A phenylalanine on a helix, with leucines and arginines nearby, marks the binding site on our target, a P27 family phage terminase small subunit from Bradyrhizobium. Every structure and binding outcome here comes from a model, and none has been measured.

Target sequence: MTKSNGTAPKHLRKESGEFFKHVMRDFDLDEHHVILLTKACEALDRIEEARAAIKTHGLTYTDRFGTPRARTEVAIERDNRLAVARLFRELGLDLAADGKTAPPALPANR

Starting minibinder, 94 residues: SKEDRKILLAAFAFIFNILFPDYEEDGEFSFEELFKLDPEEFEEDIREFIRRNPEDYDGYSPEDLDEYIYFALTFQYYAKKFNLKLLFEEELEQ

That phenylalanine is the target's Phe88, approached by the binder's first and fourth helices. Each step mutates the current lead, initially the starting design, and only an improvement is carried forward. Mutated residues are always the binder's, and the partners they touch are the target's.

Q: Ile18, in helix 1, touches Ile47 and makes a backbone hydrogen bond to Arg51. Tyr77, in helix 4, bonds to the Thr101 backbone and covers Ala102 through Pro104. Is I18V/Y77V predicted to bind better, worse or the same?

A: About the same, so the lead stays. Val18 keeps the old contacts and adds Leu44, while Val77 touches only Thr101. The tyrosine's broad contact seems dispensable.

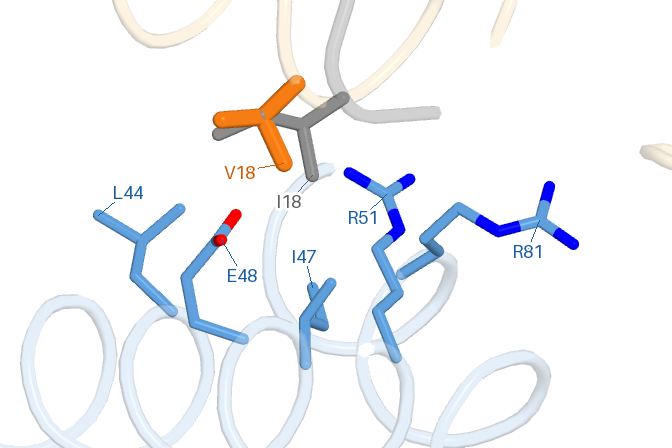
I18V near target Leu44, Ile47 and Arg51, with the old side chain gray, the new one orange and target residues blue. Dashes in these pictures mark polar contacts in a single prediction; some don't hold up in repeat predictions, and the text doesn't count them.

Q: Loop residue Glu55 grazes Arg78, and Leu73, in helix 4, grazes Pro104 and Leu106. Does E55I/L73A weaken or strengthen predicted binding?

A: It weakens it. No reliable pose emerges, and such faint original contacts do not explain the loss.

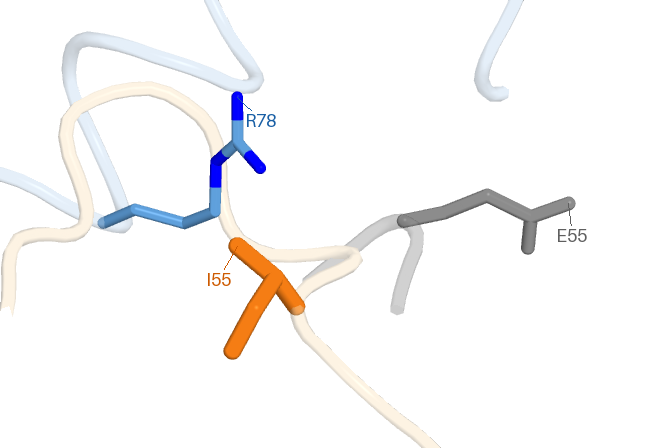
E55I beside target Arg78.

Q: Leu19, in helix 1, rests against Arg81 and Ala85, while loop residue Tyr57 brushes Arg78 and Arg81. What is the expected binding consequence of L19G/Y57Q?

A: Reduced binding, with no dependable placement. Glycine may remove useful packing and loosen the helix, though Y57Q could share the blame.

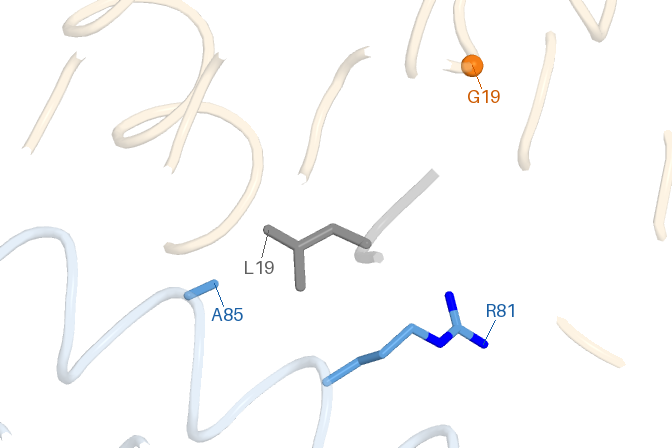
L19G with target Arg81 and Ala85.

Q: Ile7, in helix 1, lies against Asp26, and the binder's Lys81, in helix 4, skims Asp98 and Thr101. Is I7E/K81R modelled as better, worse or the same?

A: Better, and it becomes the current lead. The pose shifts, with Glu7 touching His22 and forming a salt bridge to Arg25, while the new arginine just brushes Lys100. An acid plausibly suits this polar edge better than isoleucine, although neither mutation is tested alone.

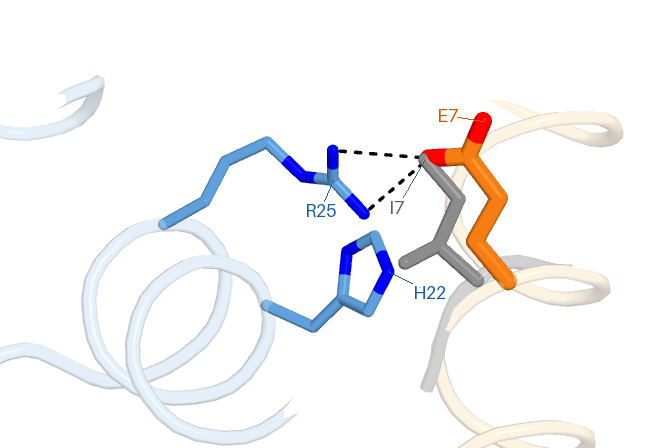
I7E with target His22 and Arg25.

Q: Leu19 now leans on the target's Arg81, and loop residue Gly59 grazes Arg78. Does L19F/G59D weaken or strengthen computed binding?

A: It weakens it, and the model cannot settle on a pose. With both glycine and phenylalanine appearing in poorer variants, position 19 may need leucine's size. Losing a flexible loop glycine could also matter.

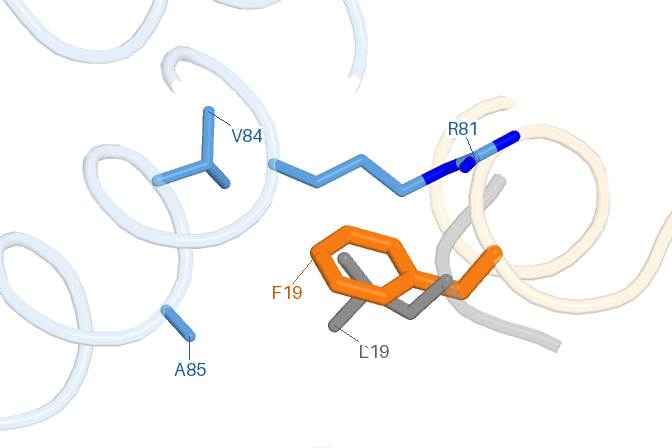
L19F near target Arg81, Val84 and Ala85.

Q: In helix 4, Glu67 touches Ala85 and Arg86 and forms a salt bridge with Arg89. Tyr78 contacts Phe27 and Leu93, hydrogen bonding to the latter's backbone. What does E67R/Y78E do to predicted binding?

A: It reduces it greatly, leaving no credible pose. Both changes look costly: one puts a positive charge among arginines, and the other puts an acid against hydrophobic side chains.

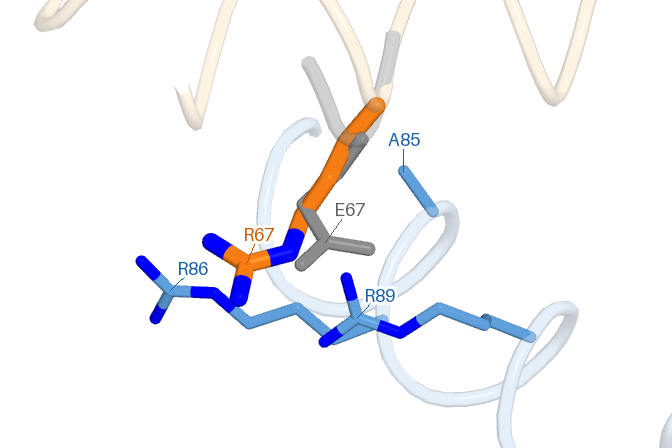
E67R with target Ala85, Arg86 and Arg89.

Q: Ile18 still meets Ile47 and Arg51, while Leu73 has no consistent partner. Is I18Y/L73E expected to be better, worse or the same?

A: Worse, without a trustworthy pose. Tyrosine may be too bulky where valine is tolerated, or Glu73 may disturb the binder itself.

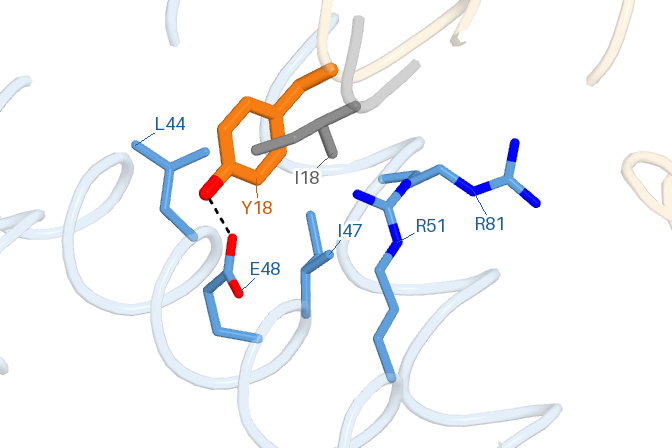
I18Y near target Leu44, Ile47 and Arg51.

Q: Glu7 touches His22 and pairs with Arg25, while Thr74, in helix 4, sits against Phe88. Does E7Y/T74S weaken or strengthen modelled binding?

A: It weakens it. In a shifted pose, Tyr7 keeps His22 but lacks the salt bridge, and Ser74 has no regular partner. The missing charge and threonine's missing methyl group could both contribute.

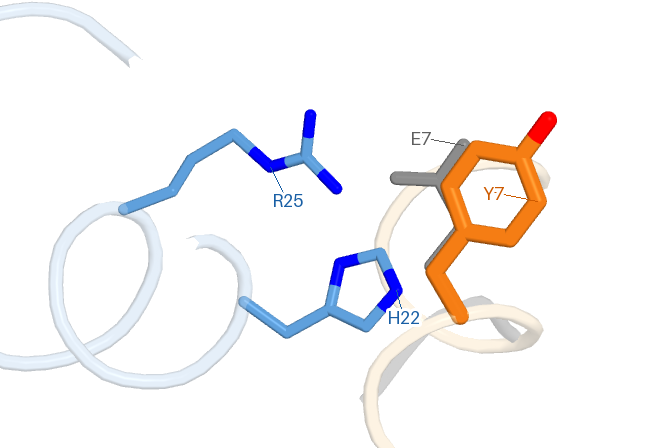
E7Y beside target His22 and Arg25.

Q: Phe12, in helix 1, nestles against Phe88 and Leu93, and Tyr77 now only grazes Ala102. What is the predicted consequence of F12Y/Y77T?

A: Essentially unaltered binding, so the lead stands. The pose moves, Tyr12 meets the target's Phe19 instead, Thr77 makes no lasting contact, and Glu7 loses its salt bridge. The hydrophobic patch apparently accepts more than one arrangement.

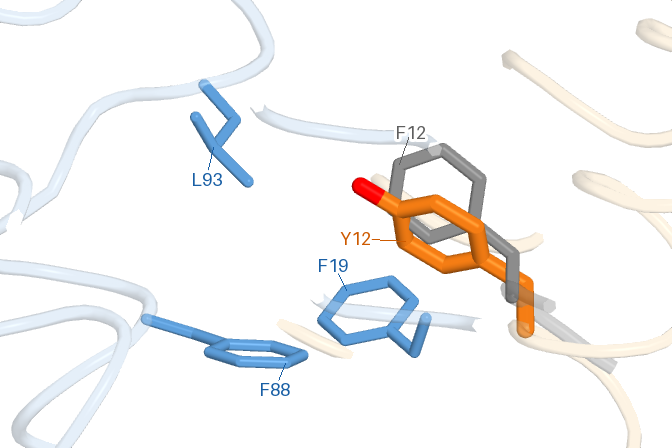
F12Y with target Phe19, Phe88 and Leu93.

Q: In helix 1, Leu8 contacts Asp26 and Phe27, and Phe14 contacts Glu15. Is L8R/F14A predicted to be better, worse or the same?

A: Worse. The binder shifts, placing Arg8 against His22 and near Arg25, while Ala14 scarcely reaches Glu15. Glu7 loses both its partners. Repulsion between the arginines is a likely contributor, alongside lost packing.

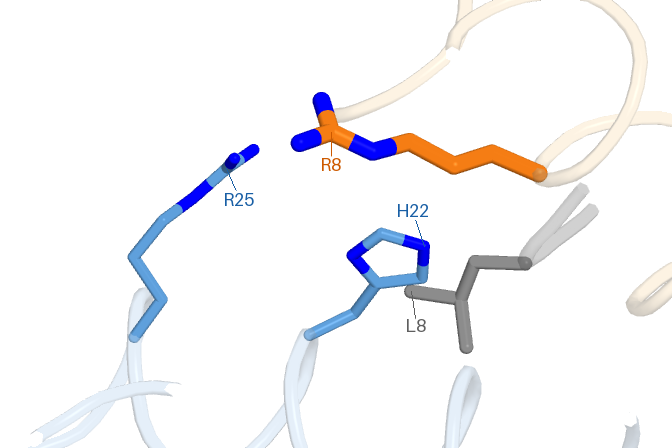
L8R near target His22 and Arg25.

Q: Glu7 still engages His22 and Arg25, and Phe12 engages Phe88 and Leu93. Does E7Q/F12W weaken or strengthen expected binding?

A: It weakens it. Gln7 retains His22 without the salt bridge. Trp12 adds the target's Phe19 to its partners, but the binder's Leu8 leaves Phe27. The larger ring evidently does not outweigh these losses, and may itself crowd the patch.

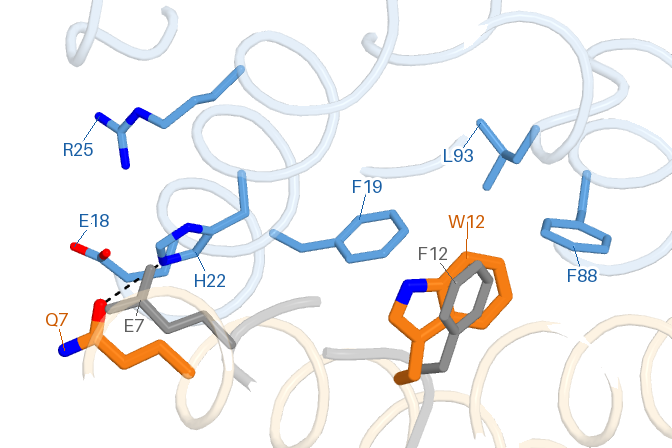
F12W and E7Q with target Phe19, His22, Arg25, Phe88 and Leu93.

Q: Phe14 lies against Glu15, and Tyr77 skims Ala102. What is the computed binding consequence of F14R/Y77S?

A: Enhanced binding, and this becomes the current lead. Arg14 keeps Glu15 and gains a salt bridge to Glu48, while Ser77 has no stable partner. A positive charge between acids is the likelier explanation, since other small residues at position 77 have accompanied little change.

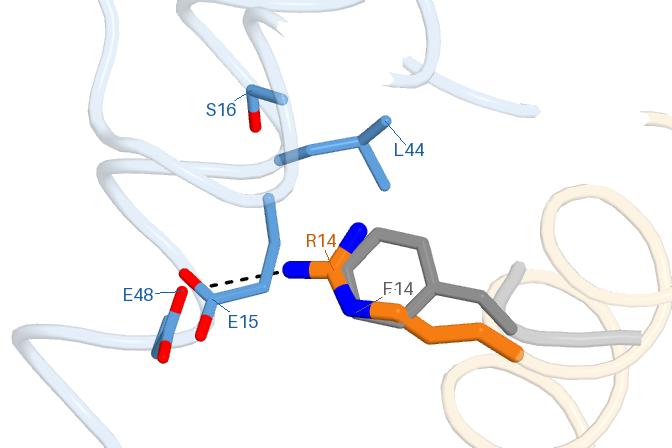
F14R with target Glu15, Ser16 and Glu48.

Q: Glu7 retains His22 and Arg25, while Asp64, in helix 4, touches Leu82 and forms a salt bridge with Arg86. Is E7N/D64S modelled as better, worse or the same?

A: About the same, and it is set aside. Asn7 disengages, and Ser64 keeps Leu82 while hydrogen bonding to Arg86. In the shifted pose, the binder's Arg14 also reaches Ser16 and Asp45, perhaps compensating. Neither of the replaced acids appears essential.

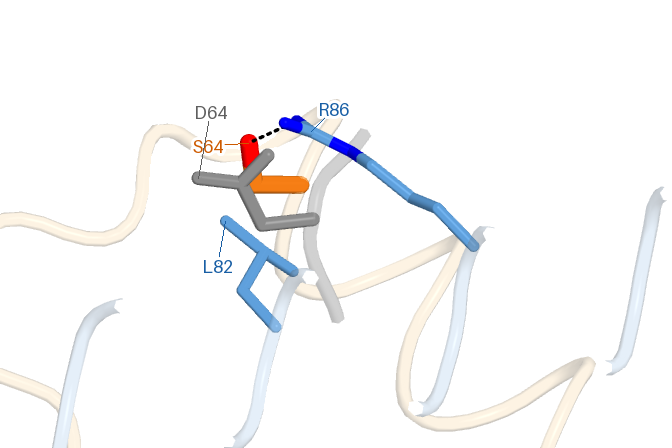
D64S beside target Leu82 and Arg86.

Q: Leu73 lacks a regular partner, and the binder's Arg81 brushes Ala97 and Thr101. Does L73R/R81S weaken or strengthen predicted binding?

A: Neither; it is about steady, and the lead is unchanged. Neither new side chain holds a contact, which suggests peripheral positions. Elsewhere, small packing gains may offset the loss of Glu7's salt bridge.

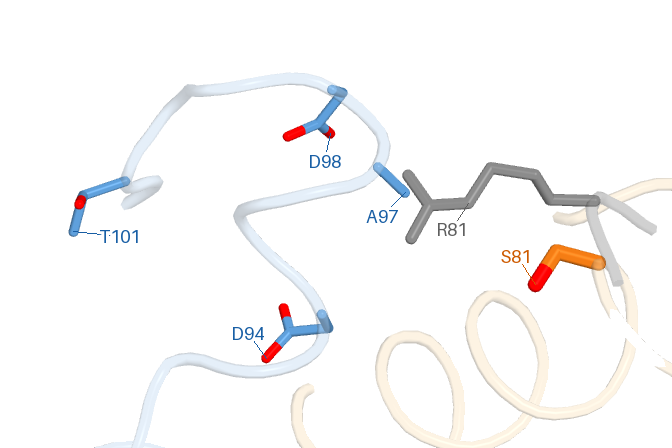
Binder mutation R81S near target Ala97, Asp98 and Thr101.

Q: Ile18 touches Ile47 and bonds through its backbone to Arg51. Loop residue Tyr60 lies against Arg78 and the target's Arg81, hydrogen bonding to both. What is the expected consequence of I18L/Y60Q?

A: Enhanced binding, giving a new current lead. Leu18 contacts Ile47 and Glu48, and its backbone bond moves to the target's Arg81. Gln60 has no persistent partner here, but the binder's Pro21 and Tyr57 settle against that arginine. The gain may come from repacking around it, which either mutation could promote.

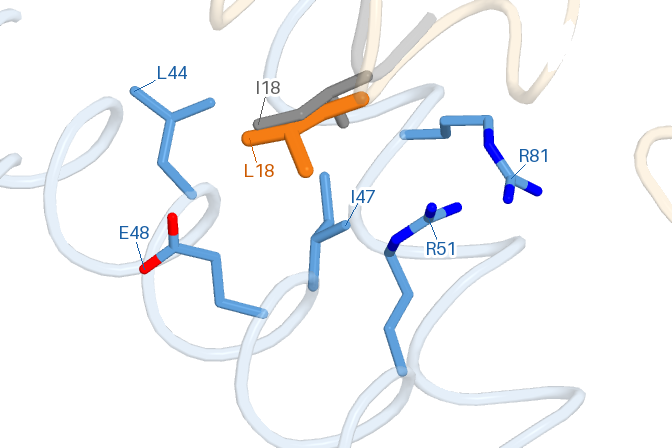
I18L with target Ile47, Glu48, Arg51 and Arg81.

Q: Glu7 now touches only His22, and Phe71, in helix 4, rests on Phe88. Is E7Y/F71V predicted to be better, worse or the same?

A: Worse. Tyr7 keeps His22, but Val71 meets Ala85 instead of Phe88, and the binder's Phe12 loses Phe88 too. Poorer aromatic packing is a reasonable inference, though Tyr7 has now appeared in two weaker variants.

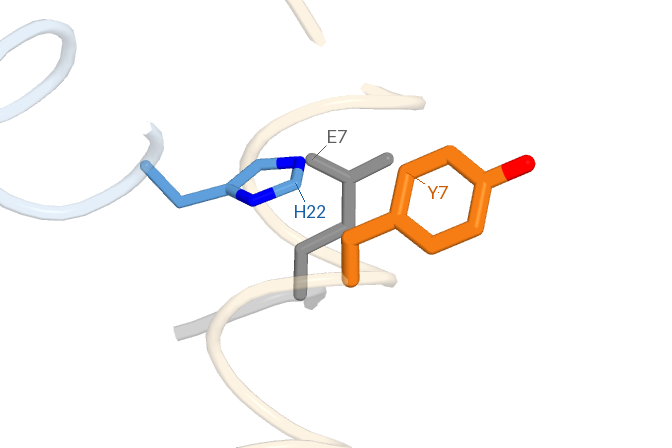
E7Y beside target His22.

Q: Glu7 lies against His22, and Ala11, in helix 1, against the target's Phe19. Does E7D/A11G weaken or strengthen modelled binding?

A: It strengthens it, and the variant takes the lead. Asp7 touches His22 and restores the Arg25 salt bridge, while Gly11 only skims Phe19. The binder's Leu8 regains His22, Val23 and Asp26. Shorter side chains may let the helix sit closer, but their effects cannot be separated.

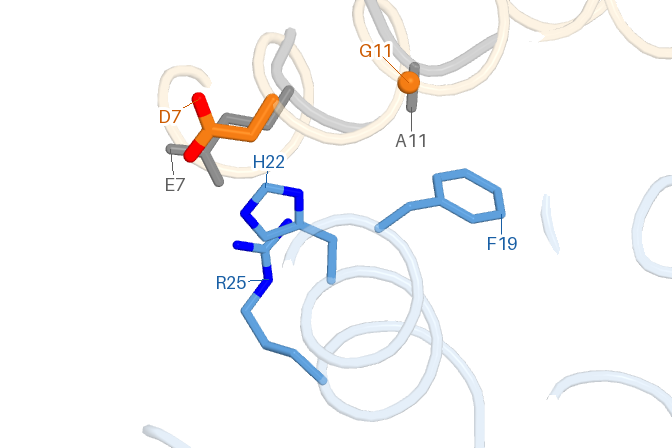
E7D and A11G with target Phe19, His22 and Arg25.

This is the best design overall, carrying I7D/A11G/F14R/I18L/Y60Q/Y77S/K81R. It is predicted to bind far better than the start, with a confidently modelled interface.

Final sequence: SKEDRKDLLAGFARIFNLLFPDYEEDGEFSFEELFKLDPEEFEEDIREFIRRNPEDYDGQSPEDLDEYIYFALTFQSYAKRFNLKLLFEEELEQ

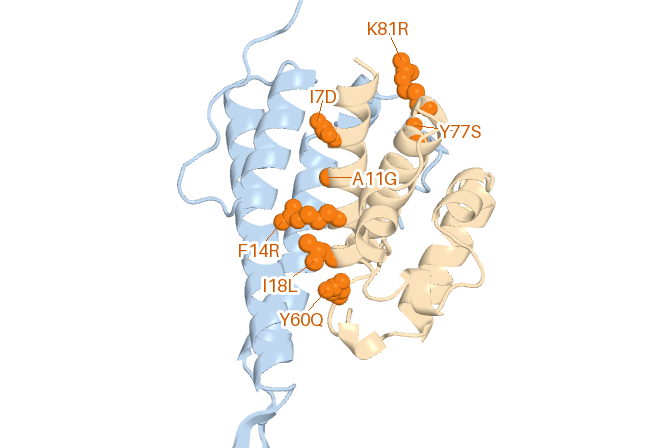
The final complex, with the target pale blue, the binder pale orange and side chains that differ from the start as orange spheres.

So what does this target want? With the caution that every mutation comes paired with another, the predictions favor a hydrophobic center. The binder's Phe12, Ile15 and Phe71 surround the target's Phe88, with Phe12 and Ile15 also meeting its Phe19. Binder leucines at 8, 18 and 19 cover the target's Phe27, Ile47 and Val84 respectively, and the binder's Tyr78 bonds to the backbone of target Leu93.

Around that center, they favor complementary charge: a binder acid at 7 for the target's Arg25, an arginine at 14 for its Glu48, and an acid at 67 for its Arg89. Binder positions 64, 77 and 81 tolerate serine, and position 11 accommodates glycine.

The choices to avoid in the binder, on these predictions, are positive charges at 8 and 67 facing target arginines, an acid at 78, bulky rings at 7, 18 or 19, and shrinking the side chains at 19 or 71.